Minibinder mutations against valine--tRNA ligase

Target sequence: MLQKNYDREIEKKWQKQWADEHIYRFDEKDSVRPIYSIDTPPPFTSGELHMGHVLSYSFIDFAARYKRMRGFNVFYPQGWDSQGFPTEVKVEKKFGRLPPVQFREKCVEWTREFIARMKQQMTEMGFSPDWRYEYITMEPSYHRKVQISLIKMYKEKLVYRAK

Starting binder sequence: RVLTKEEFFQVIRFQLYMMIDMMEKNGDDDDDDLKAVRKALKIVEEMADDDDFDPEEFVIFLALLFAN

Structure prediction before any mutation:
Amino acid sequence: MLQKNYDREIEKKWQKQWADEHIYRFDEKDSVRPIYSIDTPPPFTSGELHMGHVLSYSFIDFAARYKRMRGFNVFYPQGWDSQGFPTEVKVEKKFGRLPPVQFREKCVEWTREFIARMKQQMTEMGFSPDWRYEYITMEPSYHRKVQISLIKMYKEKLVYRAK
Amino acid sequence: RVLTKEEFFQVIRFQLYMMIDMMEKNGDDDDDDLKAVRKALKIVEEMADDDDFDPEEFVIFLALLFAN
Repeated sequence: MLQKNYDREIEKKWQKQWADEHIYRFDEKDSVRPIYSIDTPPPFTSGELHMGHVLSYSFIDFAARYKRMRGFNVFYPQGWDSQGFPTEVKVEKKFGRLPPVQFREKCVEWTREFIARMKQQMTEMGFSPDWRYEYITMEPSYHRKVQISLIKMYKEKLVYRAK
Repeated sequence: RVLTKEEFFQVIRFQLYMMIDMMEKNGDDDDDDLKAVRKALKIVEEMADDDDFDPEEFVIFLALLFAN
């Protein structure tokens, strides 16, 4: 069966080649190719990717790869939603009530750990965001990356989304 | 540069394979999502050799199949 005989080493070679060729990169200086911009809802960092995330993010990745095949300059950032009551609930359940400073520190540690785990899971699935534009909500760089994306979309008359 | 048709199908096959592997390790062979992913993989293998293949229609078909 194709499933049992699929060689993951072939995919590793392809992924290395695509990374070396910078195929996943958005080219900020390219004014010729039409831009295709992807607004992926960032997952909460309270837990690992679940199957619902994997399915919906796979569809997004399929569209990104299709648009790259069609010659689009694809902007595909991946974000993480570090805000959230879900993280606070998980931290309080695991560690109990903590003084406010310690609680915030545990939430930061929890967020950092799950971003790393989810990023690893996405990499293992072969997802192809431009990791140079990785963002975490509520960090100062997040506002700059969103503003850059909007400016580039407005500069490209071929890529407008319904308001 | 531009992704080729072969490169496009290579990564889609890989991602469908990885989904099947994850769902089978969870032990639910009656999962409707698992059945949908297996069907998508079969269609991808048939479409890879089809000269009339339209990749955009295929991406739309996959979206409808999984209904996010």

The site on valine--tRNA ligase is mostly helical. Helix 1 of the 68-residue binder lies across it, meeting an aromatic and aliphatic surface (target W18, F62, Y66, M69), a charged stretch (target R8, E11, D61, R65) and a hydrophobic patch (target M51, V54, L55). The binder's N-terminal loop and helix 3 flank this contact, and helix 2 contributes little. All structures and outcomes here are computed, and none has been tested by experiment.

Trial 1. M19S+M22I changes neighboring methionines on binder helix 1. M19 rests on target M51 and S58, and M22 on target M51 and V54. The prediction places the pair below the starting design. The model cannot settle on a reliable complex, so there are no new contacts to read. A small, polar serine may leave the hydrophobic patch uncovered, but this trial cannot separate the mutations.

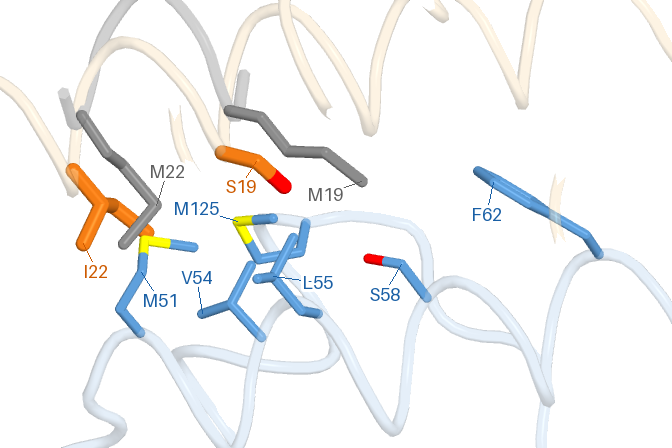
M19S+M22I near target M51, V54, L55 and S58, with old side chains gray, new ones orange and target residues blue. Throughout, dashed lines are the polar contacts of just the one model drawn; only those that persist from model to model count as bonds in the text.

Trial 2. F8W enlarges a helix 1 ring that lies against target R65, Y66 and M69. On a quick read, it is predicted to hurt binding. Again no trustworthy binding geometry emerges. The indole may be too broad for the space that phenylalanine fills.

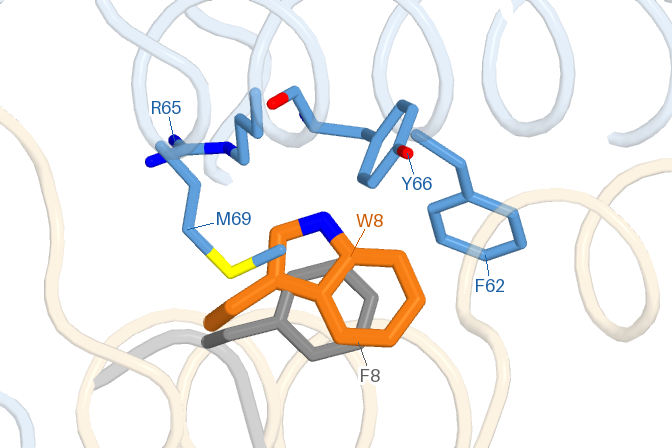
F8W with target F62, R65, Y66 and M69.

Trial 3. V2R+V11A replaces a loop valine touching target M69 and a helix 1 valine touching target W18 and R65. What the pair produces is tighter predicted binding. R2 reaches target G71 as well as M69, and A11 keeps the valine's partners. Nearby, binder F14 and Q15 come to rest on target G126, though Q15 loses its hydrogen bond to that backbone and its contact with target F127. The smaller alanine may let the helix settle differently, but neither mutation can be credited alone. Both carry forward.

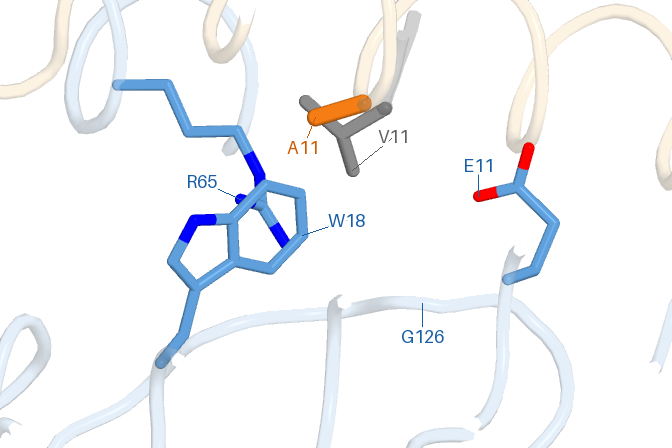
V11A with target E11, W18, R65 and G126.

Trial 4. L3M alters the loop leucine nestled among target W18, I23, R65, R68 and M69. With methionine installed, the binder is expected to be equivalent to the best design so far. M3 gives up target I23 and gains a backbone-to-backbone hydrogen bond with target R68, while binder R2 slips off target M69. Either flexible hydrophobic side chain seems to serve, and leucine stays.

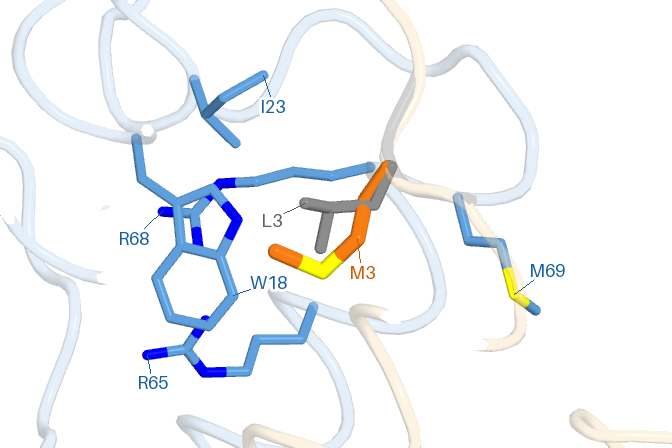
L3M with target W18, I23, R65, R68 and M69.

Trial 5. D21S+K42E removes a helix 1 aspartate that forms a salt bridge with target R8, and reverses a helix 2 charge that has no lasting target contact. The short version: likely no change in predicted binding. Neither new residue holds on to the target. The bridge appears dispensable, perhaps because water competes well for an exposed ion pair. Neither mutation is kept.

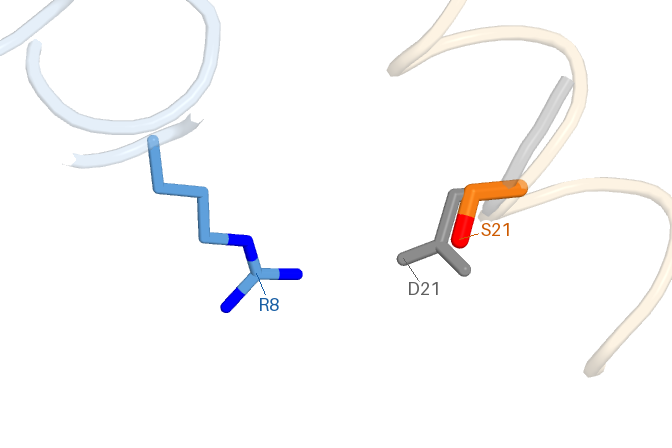
D21S with target R8.

Trial 6. F14V+F66M replaces a helix 1 ring lying on target Y6, E11, M125 and G126, and a helix 3 ring lying on target L55 and F59. This binder is predicted to engage the target less tightly than the best design so far. V14 retains only target Y6 and E11, and M66 only target F59. Binder Q15 and M19 also lose some packing. Less buried surface is the likely cost, though its division between the two sites is unknown.

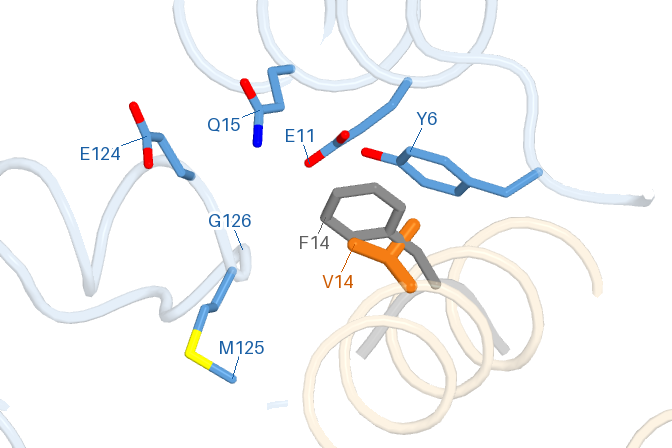
F14V with target Y6, E11, M125 and G126.

Trial 7. Y17F removes the hydroxyl from a helix 1 ring that sits against target Y6. The prediction places it level with the best design so far. F17 keeps target Y6 and adds target K4, while binder M19 loses target F62 and binder V59 loses target Y66. The hydroxyl seems to contribute little, and tyrosine remains.

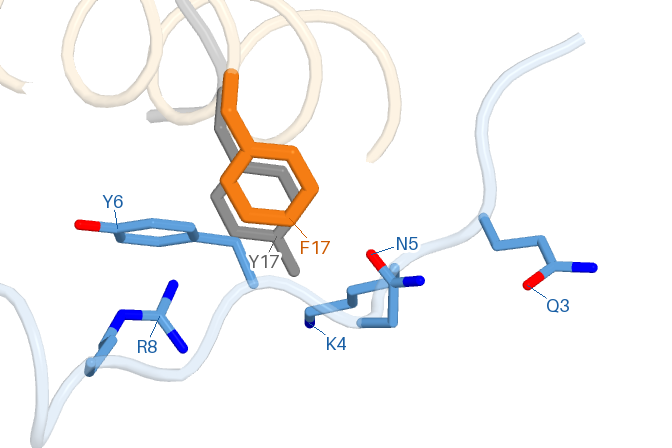
Y17F with target Q3, K4, N5 and Y6.

Trial 8. F8Y+L62K adds a hydroxyl to the binder ring facing target R65, Y66 and M69, and puts a charge on helix 3 where leucine touches target F62. At a glance, the pair looks binding-neutral in the model. Y8 keeps the same partners, and K62 lies against target F59 instead, presumably through its aliphatic stem. Tyrosine is close in width to phenylalanine, which may be why it fits, although offsetting effects are possible. The pair is not adopted.

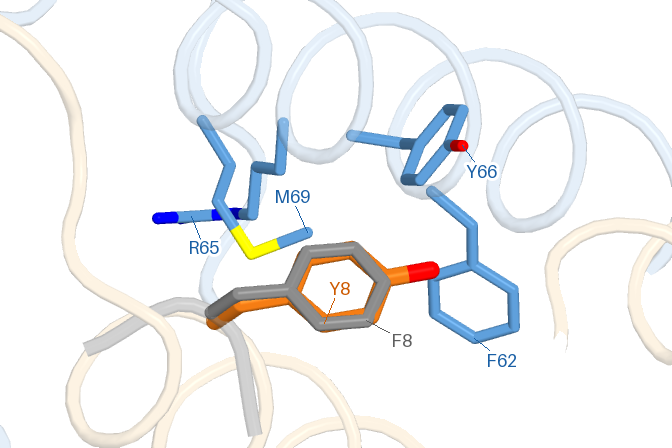
F8Y with target F62, R65, Y66 and M69.

Trial 9. Q15R+M18R changes the middle of helix 1. Binder Q15 hydrogen-bonds to target D61 and R65 and touches target F62 and G126, while binder M18 rests on target M125. The computed result is tighter binding. R15 forms a salt bridge with target D61, hydrogen-bonds to target S58 and the backbone of M125 and G126, and lies along target F62 and F127. R18 keeps target M125 and adds a salt bridge with target E11 and a hydrogen bond to the target E124 backbone. Arginine probably suits this stretch because its stem can pack while its tip reaches carboxylates and backbone carbonyls. That apparently outweighs having target R65 near R15 and target R8 near R18. Both mutations carry forward, their separate shares unknown.

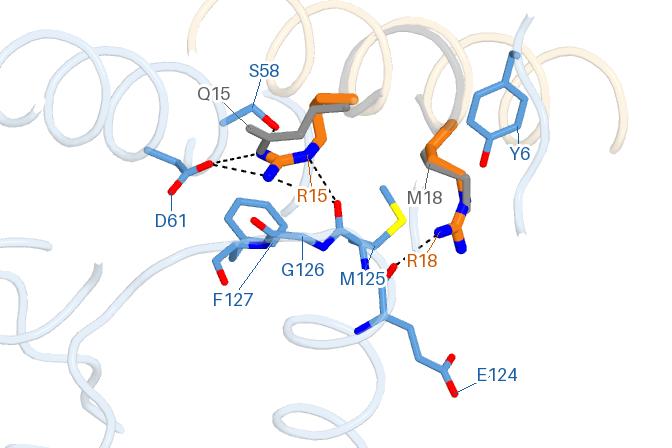
Q15R+M18R with target S58, D61, E124, M125, G126 and F127.

Trial 10. M19H swaps the binder methionine that now lies on target M51, V54 and L55. With histidine installed, the binder is expected to be far inferior. H19 touches the same residues, but binder R18 loses its salt bridge with target E11 and its hydrogen bond to target E124, and binder R15 no longer packs against target S58. A rigid, polar ring probably fits this greasy patch poorly and disturbs the neighboring arginines. Together with the serine in trial 1, this suggests that position 19 needs a hydrophobic side chain.

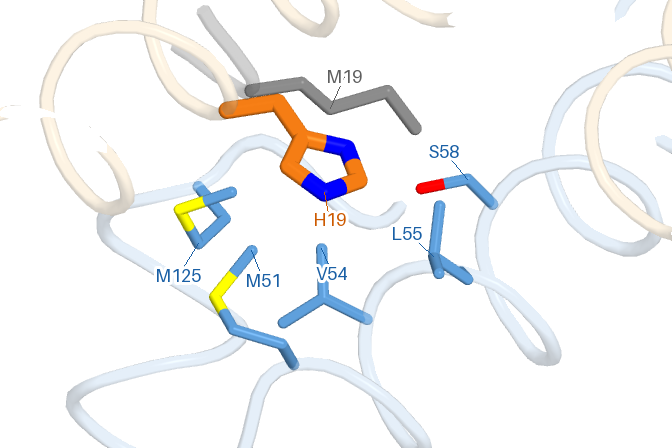
M19H with target M51, V54, L55, S58 and M125.

Trial 11. V59L lengthens a helix 3 side chain that touches target Y66. In short: likely better binding, by prediction. L59 keeps target Y66 and also reaches target F62. The extra carbon plausibly fills space between the two rings, and leucine generally suits a helix better than valine does. V59L carries forward.

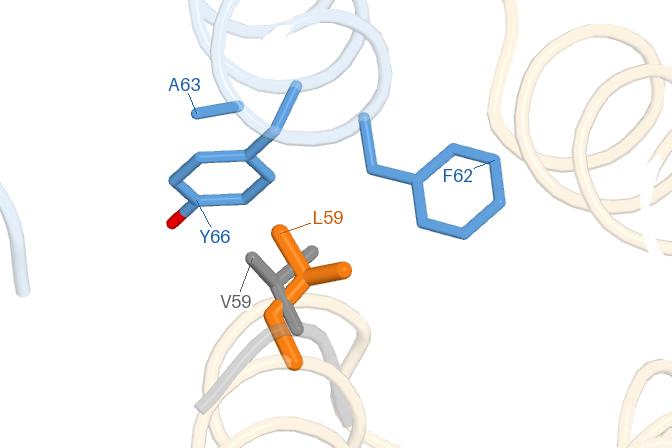
V59L with target F62, A63 and Y66.

Trial 12. F8W+F9Y changes adjacent rings on helix 1. Binder F8 lies on target R65, Y66 and M69, and F9 has no persistent target contact. The modelled binder engages the target less tightly than the best design so far. W8 keeps its partners and hydrogen-bonds to the target F62 backbone, and Y9 touches target L2. These added contacts do not explain the decline, though it agrees with F8W alone in trial 2.

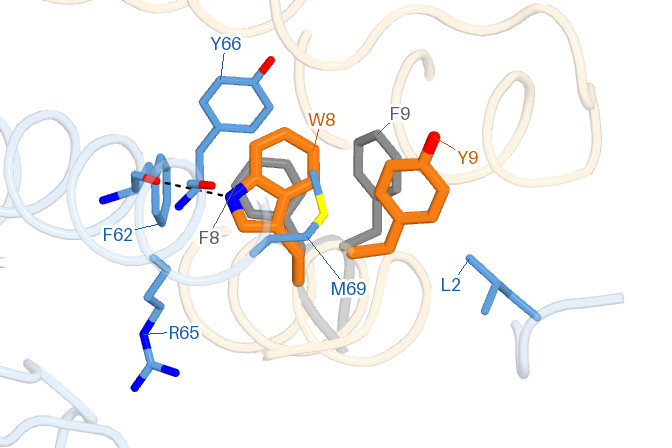
F8W+F9Y with target L2, F62, R65, Y66 and M69.

Trial 13. Y17I+A67M replaces the binder ring beside target Y6 and enlarges a helix 3 alanine that does not engage the target. The prediction ranks the pair level with the best design so far. I17 still touches target Y6, M67 finds no partner, and binder Q10, R13 and E45 pick up hydrogen bonds near the target's N-terminus. Position 17 seems not to need an aromatic ring. Neither mutation is kept.

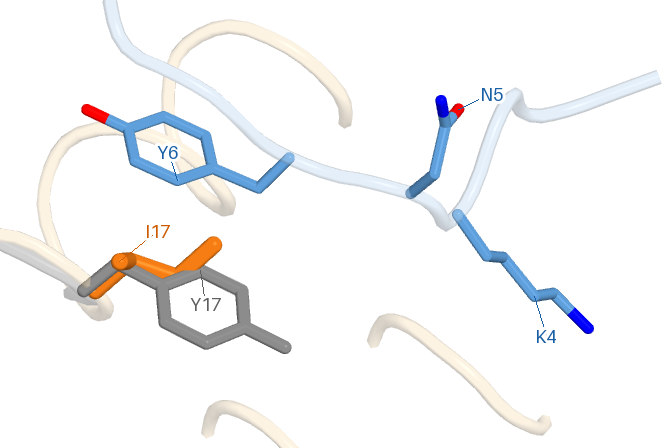
Y17I with target K4, N5 and Y6.

Trial 14. F8W+D33E combines tryptophan at the binder position facing target R65, Y66 and M69 with a longer acid on helix 2, where aspartate touches target L55. On a quick read, the pair is predicted to hurt binding. W8 again adds the hydrogen bond to the target F62 backbone, and E33 stays on target L55. The contacts show no obvious fault, but tryptophan is the suspect given its earlier results.

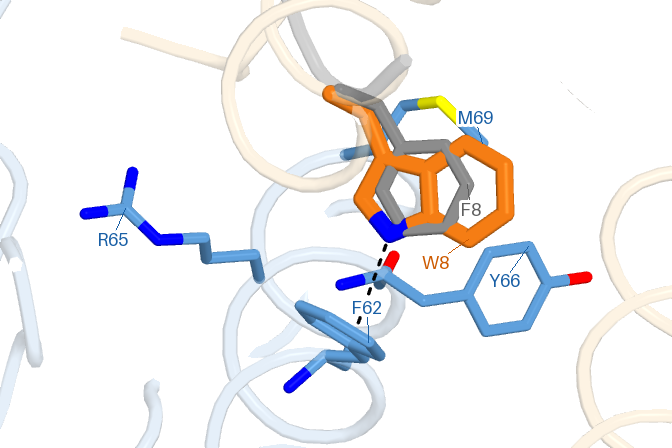
F8W with target F62, R65, Y66 and M69.

Trial 15. D33E alone lengthens the binder aspartate beside target L55. What it produces is essentially unaltered predicted binding. E33 only grazes target L55, and aspartate is retained. Since this mutation is neutral by itself, the decline in trial 14 most likely comes from F8W.

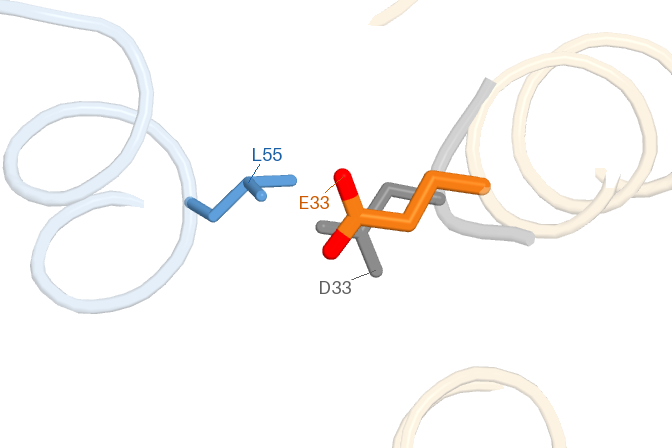
D33E with target L55.

Trial 16. R13K+E56L changes a helix 1 arginine with no stable target contact and a helix 3 glutamate that touches and hydrogen-bonds to target Y66. With both installed, the binder is expected to be equivalent. K13 makes no lasting contact, and L56 leans on target Y66 without the hydrogen bond. Packing may matter more here than the polar link. The pair is not kept.

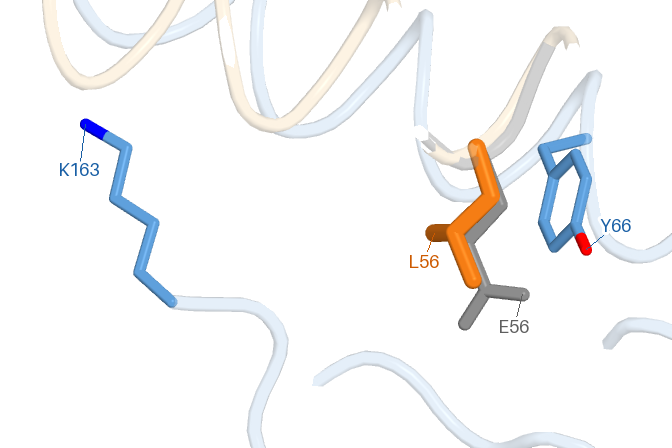
E56L with target Y66 and K163.

Trial 17. F9Y+I60A alters a residue on helix 1 and one on helix 3, neither in steady contact with the target. The short version: likely worse binding in the model. Both new residues also stay off the target, so the contacts do not account for the result. Shrinking I60 might loosen the binder's own packing, but F9Y was also in the weaker design of trial 12 and cannot be cleared.

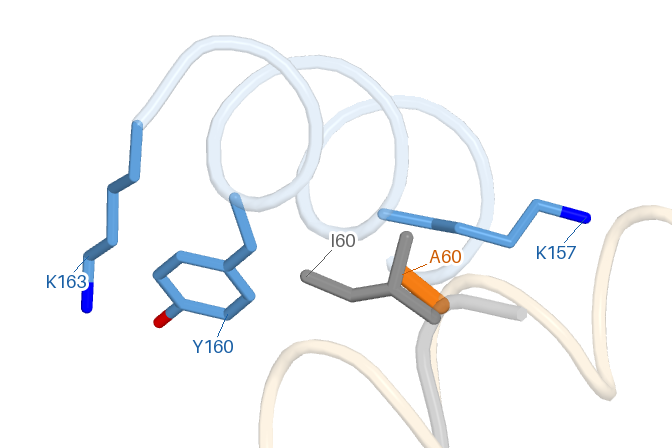
I60A with target K157, Y160 and K163.

Trial 18. M22I puts a branched side chain where binder methionine lies on target H50, M51 and V54. This binder is predicted to engage the target about as tightly as the best design so far. I22 keeps target M51 and trades the others for target M125. This tolerance points to M19S as the main problem in trial 1, although the surrounding design has since changed. Methionine stays.

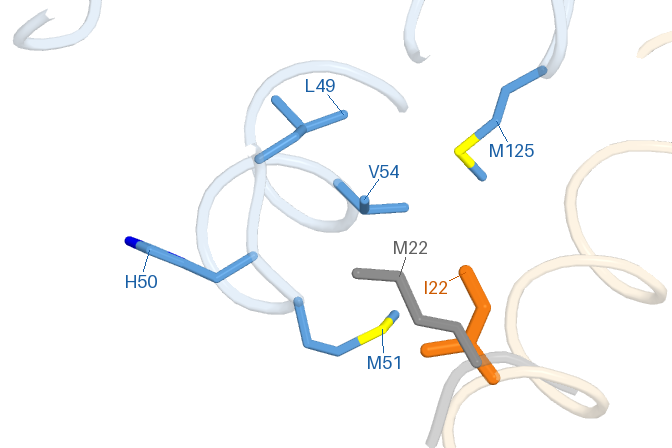
M22I with target L49, H50, M51, V54 and M125.

The best design overall comes from trial 11 and carries V2R+V11A+Q15R+M18R+V59L. Its predicted binding is far better than that of the start, and its interface is modelled with confidence.

Final binder sequence: RRLTKEEFFQAIRFRLYRMIDMMEKNGDDDDDDLKAVRKALKIVEEMADDDDFDPEEFLIFLALLFAN

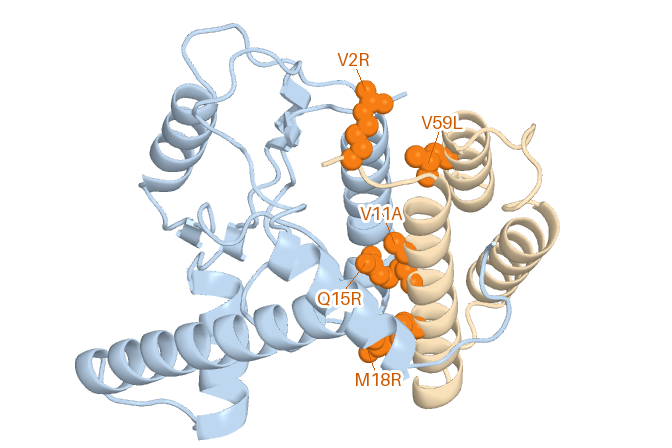
The whole final complex, with the target pale blue, the binder pale orange and side chains that differ from the start as orange spheres.

The predictions favor a binder whose helix 1 sets long, positive side chains between hydrophobic anchors. Arginines at binder positions 15 and 18, tested only together, reach target D61, E11 and the backbone from E124 to G126. Beside them, position 19 favors a flexible hydrophobic residue such as methionine against target M51, V54 and L55. Position 8 favors phenylalanine, or possibly tyrosine, against target R65, Y66 and M69, and position 59 favors leucine spanning target F62 and Y66. R2 with a small A11 is favored as a pair, as is keeping the rings of F14 and F66.

Binder positions 3, 17 and 22 accept the other hydrophobic residues tried, and the polar links from binder D21 and E56 appear optional. The predictions argue against polar residues at position 19, tryptophan at position 8 even when it adds a hydrogen bond, and combining F9Y with I60A, although neither of those positions steadily touches the target.